The target is a DinB-like domain-containing protein from Chloroflexota.

Target sequence: MDFRDVTLQAIVDFSTQLDAALDGLTPEQWRWRPAPNANHIMWTVWHLTRIEDMWINWYLSDNGERWKTRGWAEKFGMPPDDRWGVGDTTEQVGSFPEVAAEIVAGYRADVLESVGPVIRALSEADLETTNPDRSPLPHPRPAPTFNWVLARIPVECSQHIGQVAYIRGLMPDQEGWRG

Starting minibinder sequence: SAAEAFLEAMIEQFAERLAELREAIRKVAESNDPEDKVRLFFLMSELQQLARYLAKFLAYREEQREEEEEEEEGG

Folding the sequences together gives this model.
């Protein structure tokens, strides 16, 4: 088992956990907020998926983000731009479009499908590579190594899936939901 | 090795989130705003999951090292 296997196993495991956390949510529950300035599940899932897409398809490979190349921005009713959600305001979260669960699942599945081929194409020599022209990190932060990115993706997954499960457990009709 | 470099990167990511936890705890201690407590709870939940995945990776590395040593000793 190498770094590619561990990274891929983590992403797949997290995707399965996320499926369970999303199963059976109504449109109202997808947009439910536990507090006035908190995120909701729709925004959180979109944000996580956009970050995975950007790292996998834009930074680690030349595929191009599926958000832009596969028509997902249009299906969400959003522009095909570089708003990944980092730095979104409370108002931007609150105004996030109401998107059918099937469209969200389709975008997630399309991005997940790209993960294996991209990761398996990386060699040990690639770990120290950077892609300065495609870094999403704000100046003056340097472009991260591919190694840093591979470690970052599971961290992003864990962070946002934990947030989804927690939000669900706070809903009046889902009290104590734990997966 | 690639496995060791990846472990170091994972530890660095965890350390960054742990520093954010320390700052979140400080803010809660200075404020009784319920929103600060919610943010702290989310961060604590995340760090618990990351610690589990770090421990899982360390166990896999230890198993791989043991298998390699047994193969070398048996070969």
């Amino acid at each position: 088992m190498d770094f590619r296997d561990v990274t891929l196993q983590a992403i797949v495991d997290f995707s399965t956990q996320l499926d369970a956390a999303l199963d059976g949510l109504t449109p109202e529950q997808w947009r439910w907020r536990p507090a006035p300035n908190a995120n909701h599940i729709m925004w959180t899932v979109w944000h996580l998926t956009r970050i995975e897409d950007m790292w996998i398809n834009w930074y680690l490979s030349d595929n191009g983000e599926r958000w832009k190349t596969r028509g997902w921005a249009e299906k969400f009713g959003m522009p095909p731009d570089d708003r990944w959600g980092v730095g979104d305001t409370t108002e931007q979260v609150g105004s996030f479009p109401e998107v059918a669960a099937e469209i969200v699942a389709g975008y997630r599945a399309d991005v997940l499908e790209s993960v294996g081929p991209v990761i398996r194409a990386l060699s040990e020599a690639d770990l120290e590579t950077t892609n300065p022209d495609r870094s999403p990190l704000p100046h003056p932060r340097p472009a991260p190594t591919f190694n840093w990115v591979l470690a970052r993706i599971p961290v992003e997954c864990s962070q946002h899936i934990g947030q989804v499960a927690y939000i669900r457990g706070l809903m009046p009709d889902q009290e104590g939901w734990r997966g | 090795s690639a496995a060791e470099a990846f472990l170091e990167a994972m530890i660095e990511q965890f350390a960054e989130r742990l520093a954010e936890l320390r700052e979140a705890i400080r803010k809660v201690a200075e404020s009784n705003d319920p929103e600060d407590k919610v943010r702290l709870f989310f961060l604590m939940s995340e760090l618990q999951q990351l610690a589990r995945y770090l421990a899982k990776f360390l166990a896999y590395r230890e198993e791989q090292r043991e298998e390699e040593e047994e193969e070398e000793e048996g070969g």

All structures and binding outcomes here are computed predictions, not measurements.

## Step 1: E46D+Y60I

Can you tell me whether E46D+Y60I, in the binder's second helix, improves or worsens binding?

Result: It is predicted to improve it.

The starting design has no reliable pose. Now D46 hydrogen-bonds and packs with target Q159 and Q163, whose amides suit a carboxylate, while I60 makes no lasting contact. Neither substitution is tested alone, and both carry forward.

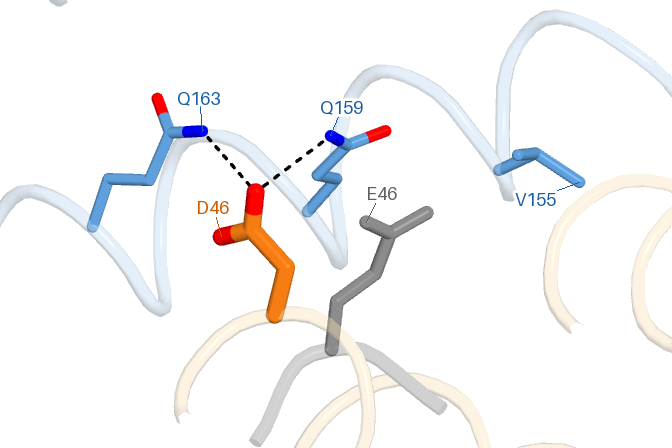
E46D with target V155, Q159 and Q163; the old side chain is gray, the new one orange and target residues blue. Only one of the repeated predictions is pictured each time, with dashes for its possible hydrogen bonds; the discussion ignores those that don't recur across predictions.

## Step 2: A5K+F42N

Is the A5K+F42N variant a stronger binder?

Result: No, it is predicted to be much weaker.

A5, in the first helix, has no steady contact, but F42, in the second, rests against target P34, A38, Y166 and I167. With both replaced, the pose becomes uncertain.

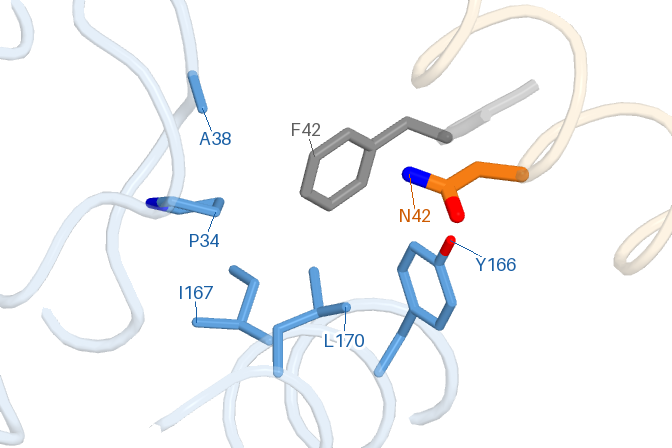
F42N, overlaid on the earlier pose, with target P34, A38, Y166 and I167.

## Step 3: F42N

Could F42N alone weaken the interaction?

Result: Yes, it likely weakens it greatly.

This substitution is enough to lose the pose. A small, polar asparagine is probably a poor replacement for a ring covering a hydrophobic patch.

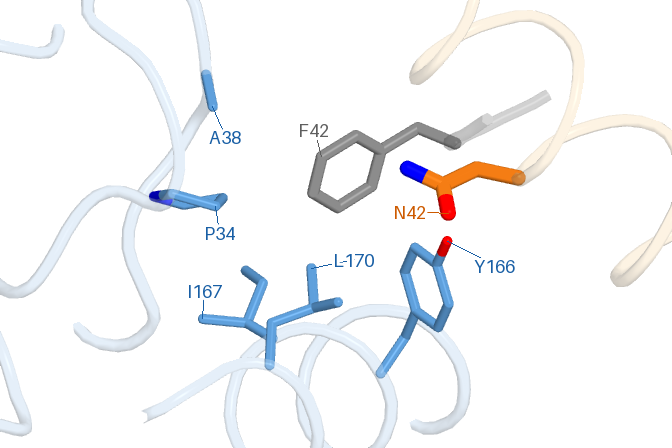
F42N, overlaid on the earlier pose, beside target P34, Y166 and I167.

## Step 4: Q49N

Does Q49N improve or worsen binding?

Result: It is predicted to worsen it sharply.

Q49, in the second helix, hydrogen-bonds to the backbone of target S158 and lies against G162. Asparagine keeps the amide but is one carbon shorter, so it may fall short. No dependable pose remains.

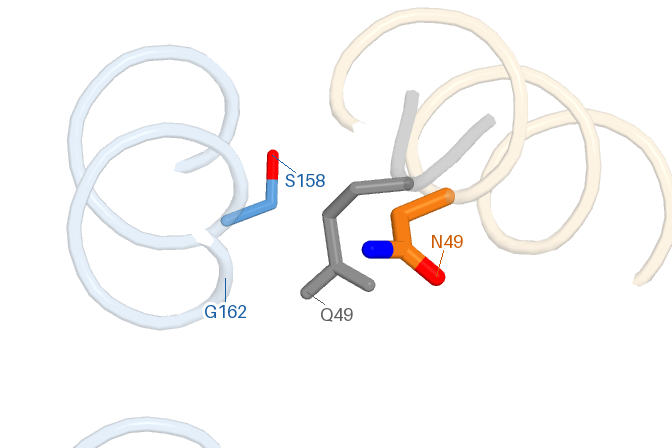
Q49N, overlaid on the earlier pose, with target S158 and G162.

## Step 5: F6L

Is the F6L variant a stronger binder?

Result: No, it is modelled as far weaker.

F6, in the first helix, sits among target F3, V6, T7, L150 and A151. Leucine is also hydrophobic, yet in this sequence it leaves the binder without a clear placement.

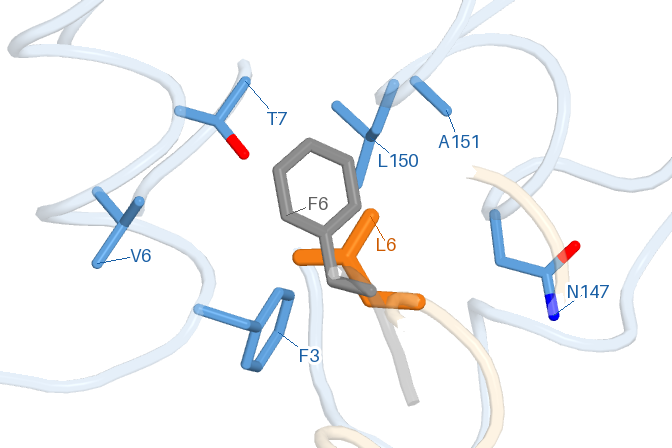
F6L with target F3, V6, T7, L150 and A151.

## Step 6: A3L+F6L

Could A3L+F6L weaken the interaction?

Result: Yes, a large loss is expected.

A3, near the binder's N-terminus, touches target D2. Enlarging it does not restore the pose lost with F6L alone.

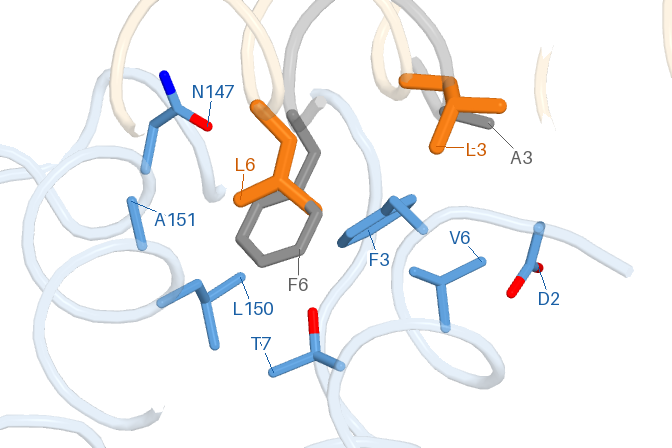
A3L+F6L with target D2, F3, V6 and L150.

## Step 7: Q48K

Can you tell me whether Q48K improves or worsens binding?

Result: It improves predicted binding.

Neither glutamine nor lysine at this second-helix position touches the target consistently, so contacts do not explain the gain. Q48K joins the best design so far.

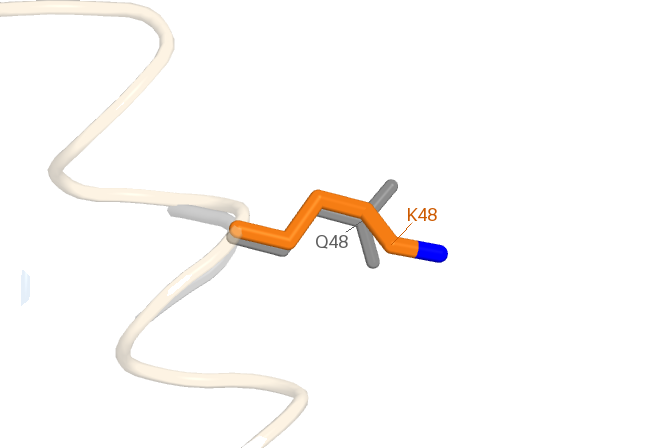
Q48K, with no target residue close enough to draw.

## Step 8: Y53W

Is the Y53W variant a stronger binder?

Result: No, it is predicted to be much weaker.

Y53, in the second helix, packs against target F14 and S158 and hydrogen-bonds to Q17. Tryptophan keeps the packing but loses that bond, which may matter in this sequence.

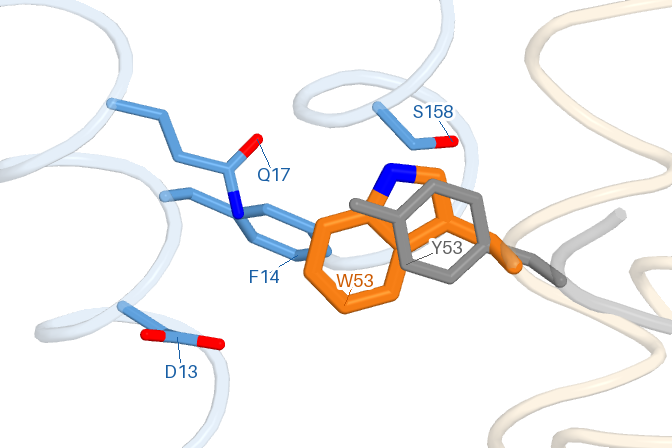
Y53W with target F14, Q17 and S158.

## Step 9: A5K+F6L

Could A5K+F6L weaken the interaction?

Result: Unlikely; it should strengthen it.

K5, like the alanine before it, only grazes target N147. L6 keeps the hydrophobic contacts of F6 and trades target T7 for N147. Binder A3 gains target F3 and binder M10 gains target V6, though binder Q13 loses its hydrogen bond to target R152.

F6L alone did badly, so leucine seems to depend on its context, which now includes both K5 and K48. The pair carries forward.

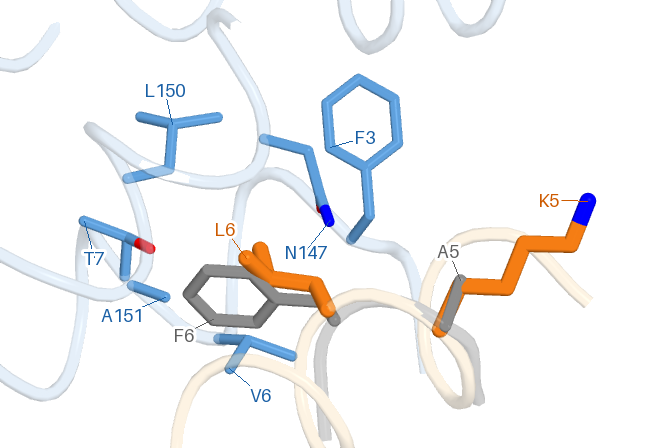
A5K+F6L with target F3, V6, N147, L150 and A151.

## Step 10: R17K+L50V

Does R17K+L50V improve or worsen binding?

Result: It is predicted to worsen it.

R17, in the first helix, forms a salt bridge with target E156. Lysine loses it, while keeping the hydrogen bond to target Q159, the contact with V155 and the like charge of R152 nearby. In the second helix, L50 packs against target Q159, whereas V50 only brushes S158. Either shortening could be responsible.

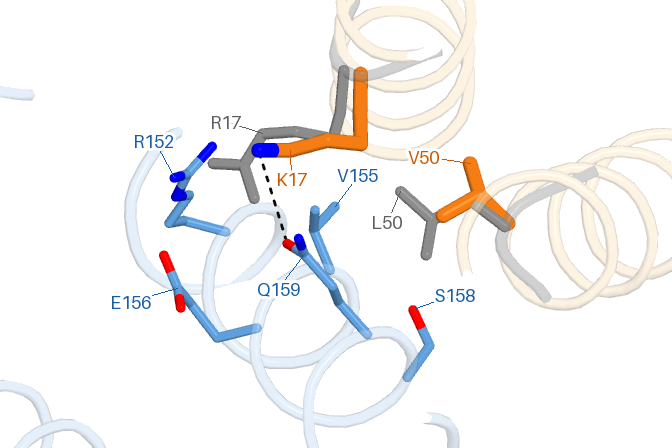
R17K+L50V with target R152, V155, E156, S158 and Q159.

## Step 11: K5F+L6F

Is the K5F+L6F variant a stronger binder?

Result: No, it is expected to be far weaker.

F5 lies against target E128 and N147, F6 regains its earlier contacts, and binder Q13 bonds to target R152 again. Binder M10 loses target V6. These changes hardly explain so large a drop, though a ring may suit the acidic E128 less well than lysine does.

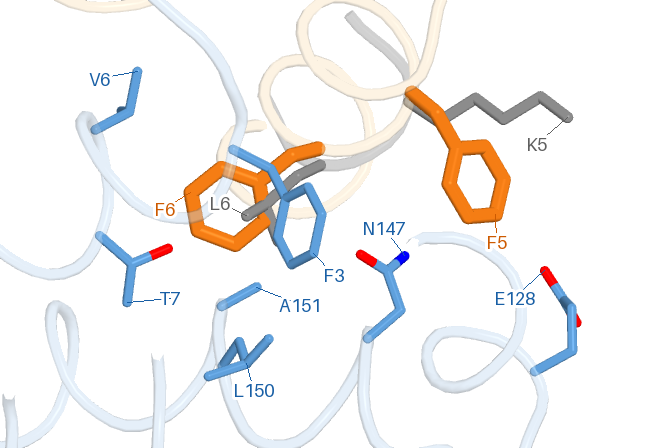
K5F+L6F with target F3, V6, E128, N147 and L150.

## Step 12: L6A+M10S

Could L6A+M10S weaken the interaction?

Result: Yes, it likely weakens it severely.

A6 no longer reaches target V6, L150 or A151. One turn along, M10 packs against target V6, A151 and P154, whereas serine just skims T7 and A151. Binder A3 also loses target F3. Together, the small side chains probably leave this hydrophobic surface underfilled.

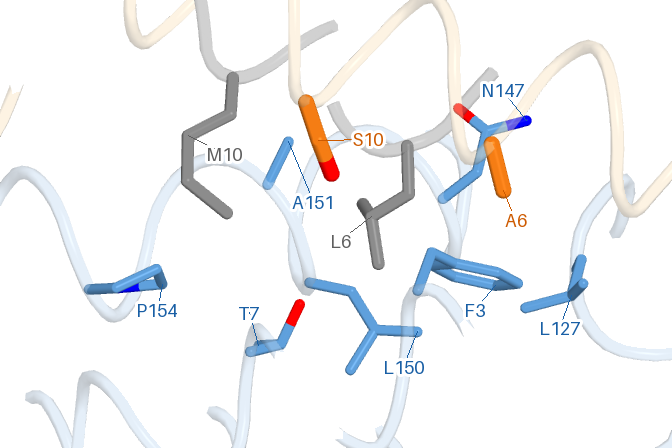
L6A+M10S with target F3, T7, L150, A151 and P154.

## Step 13: R52F

Can you tell me whether R52F improves or worsens binding?

Result: Predicted binding gets much worse.

R52, in the second helix, has no persistent target contact, yet phenylalanine there makes the pose unreliable. The contacts offer no explanation.

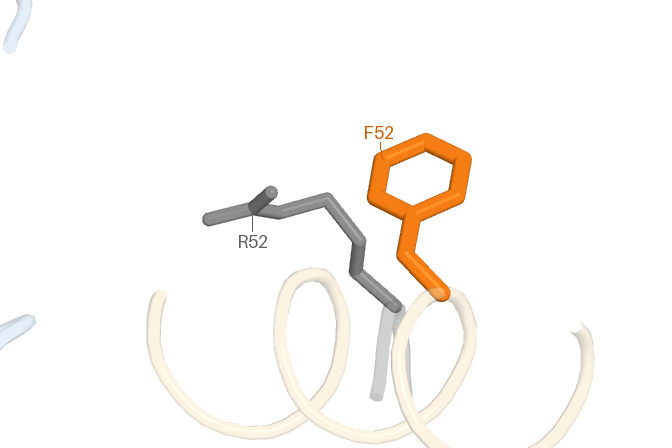
R52F, overlaid on the earlier pose, with no target residue close enough to draw.

## Step 14: A3V+F42V

Is the A3V+F42V variant a stronger binder?

Result: No, it is modelled as much weaker.

A3 touches target F3, and F42 covers target P34, Y166 and I167. With valine at both, no convincing pose emerges. Valine is hydrophobic but may be too small at 42, and its branching suits helices poorly at either site.

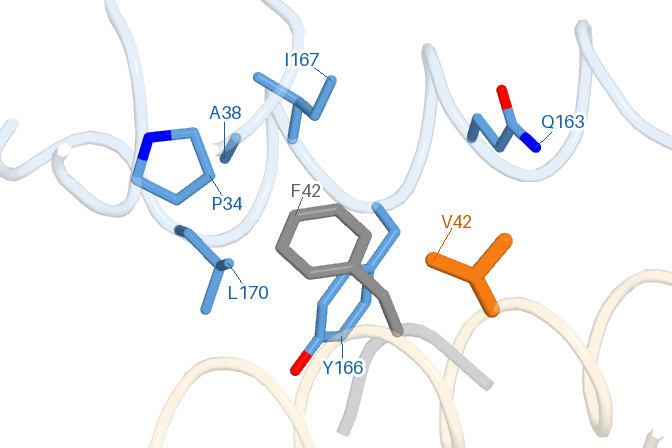
F42V with target P34, A38, Y166 and I167.

## Step 15: M10I+Y53W

Could M10I+Y53W weaken the interaction?

Result: Unlikely; it should strengthen it.

I10 keeps target A151 but gives up V6 and P154, and binder L6 loses target N147. W53 keeps target F14 and S158, and now packs against Q17 in place of tyrosine's hydrogen bond.

Y53W alone fared badly in step 8, without that packing. The difference could come from I10 or from the substitutions adopted in step 9. Both M10I and Y53W carry forward.

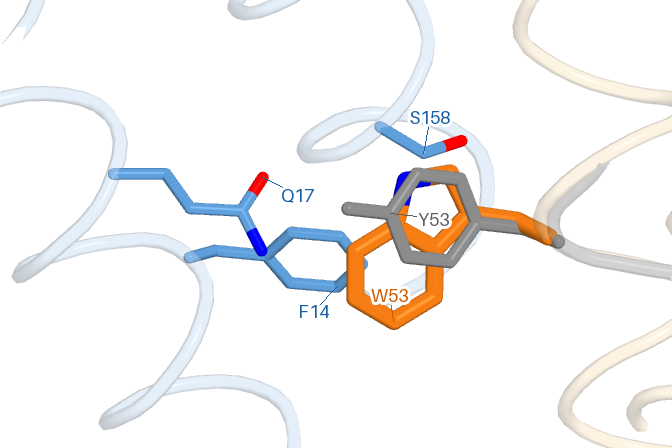
Y53W with target F14, Q17 and S158.

## Step 16: A3L

Does A3L improve or worsen binding?

Result: It is predicted to worsen it greatly.

Leucine reaches target V6 as well as F3, but the pose shifts. Binder K5, Q49 and L50 gain contacts, while binder L6 and L7 lose target V6 and binder F14 loses target P154. The extra bulk seems to displace the first helix.

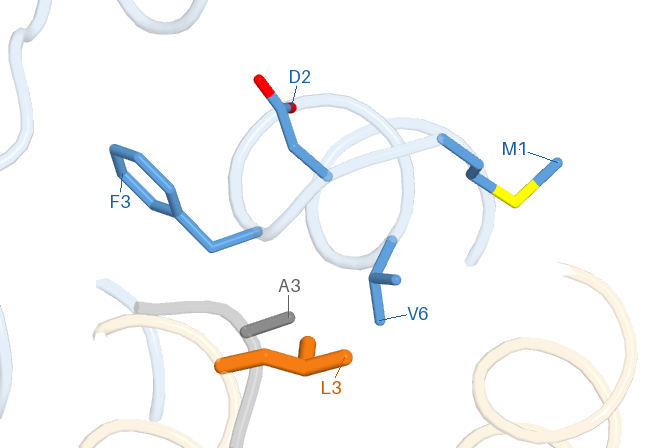
A3L with target M1, D2, F3 and V6.

## Step 17: V38S

Is the V38S variant a stronger binder?

Result: No, it is predicted to be far weaker.

V38, early in the second helix, rests on A35 in a target loop. The smaller, polar serine holds no contact, suggesting that this modest hydrophobic touch matters.

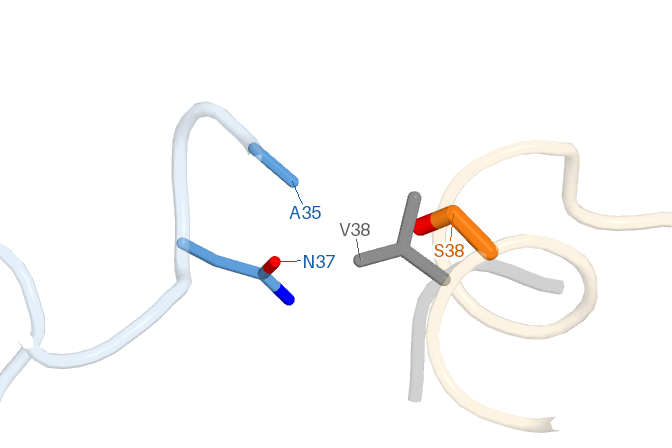
V38S with target A35 and N37.

## What this target wants

The best design overall comes from step 15 and carries A5K+F6L+M10I+E46D+Q48K+Y53W+Y60I. It has a confident modelled interface and far better predicted binding than the start.

Final sequence: SAAEKLLEAIIEQFAERLAELREAIRKVAESNDPEDKVRLFFLMSDLKQLARWLAKFLAIREEQREEEEEEEEGG

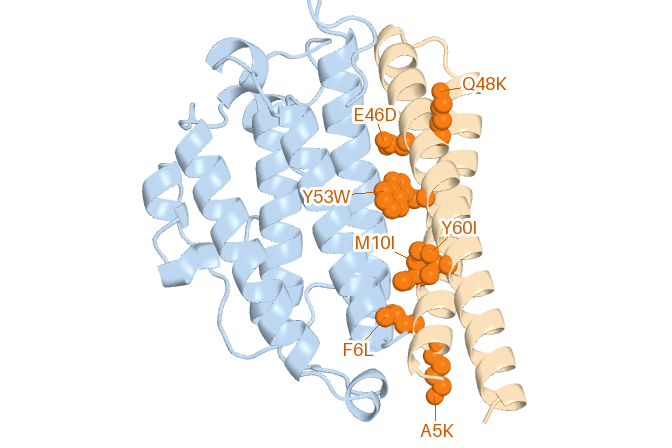
The final complex, with the target pale blue, the binder pale orange and side chains that differ from the start as orange spheres.

On the binder's first helix, the predictions favor a small A3 beside target F3, and sizeable hydrophobic residues at 6 and 10 against target V6, L150 and A151. Charged partners complete this side: K5 ends up in a salt bridge with target E128, and R17 with target E156.

On the second helix, they favor V38 and an aromatic F42 against the target's P34, A35, Y166 and I167 region. Polar side chains of suitable length follow, with D46 meeting target Q159 and Q163, and Q49 reaching the target's S158 backbone. L50 and a ring at 53 pack around target S158.

The predictions argue against bulk at binder position 3, small polar residues at 38 or 42, shortening Q49, and shrinking 6 and 10, or 17 and 50, together. They also favor K48 and R52, although neither has a steady contact. Leucine at 6 and tryptophan at 53 are favored only in combination with other substitutions, so each should be judged in its full sequence.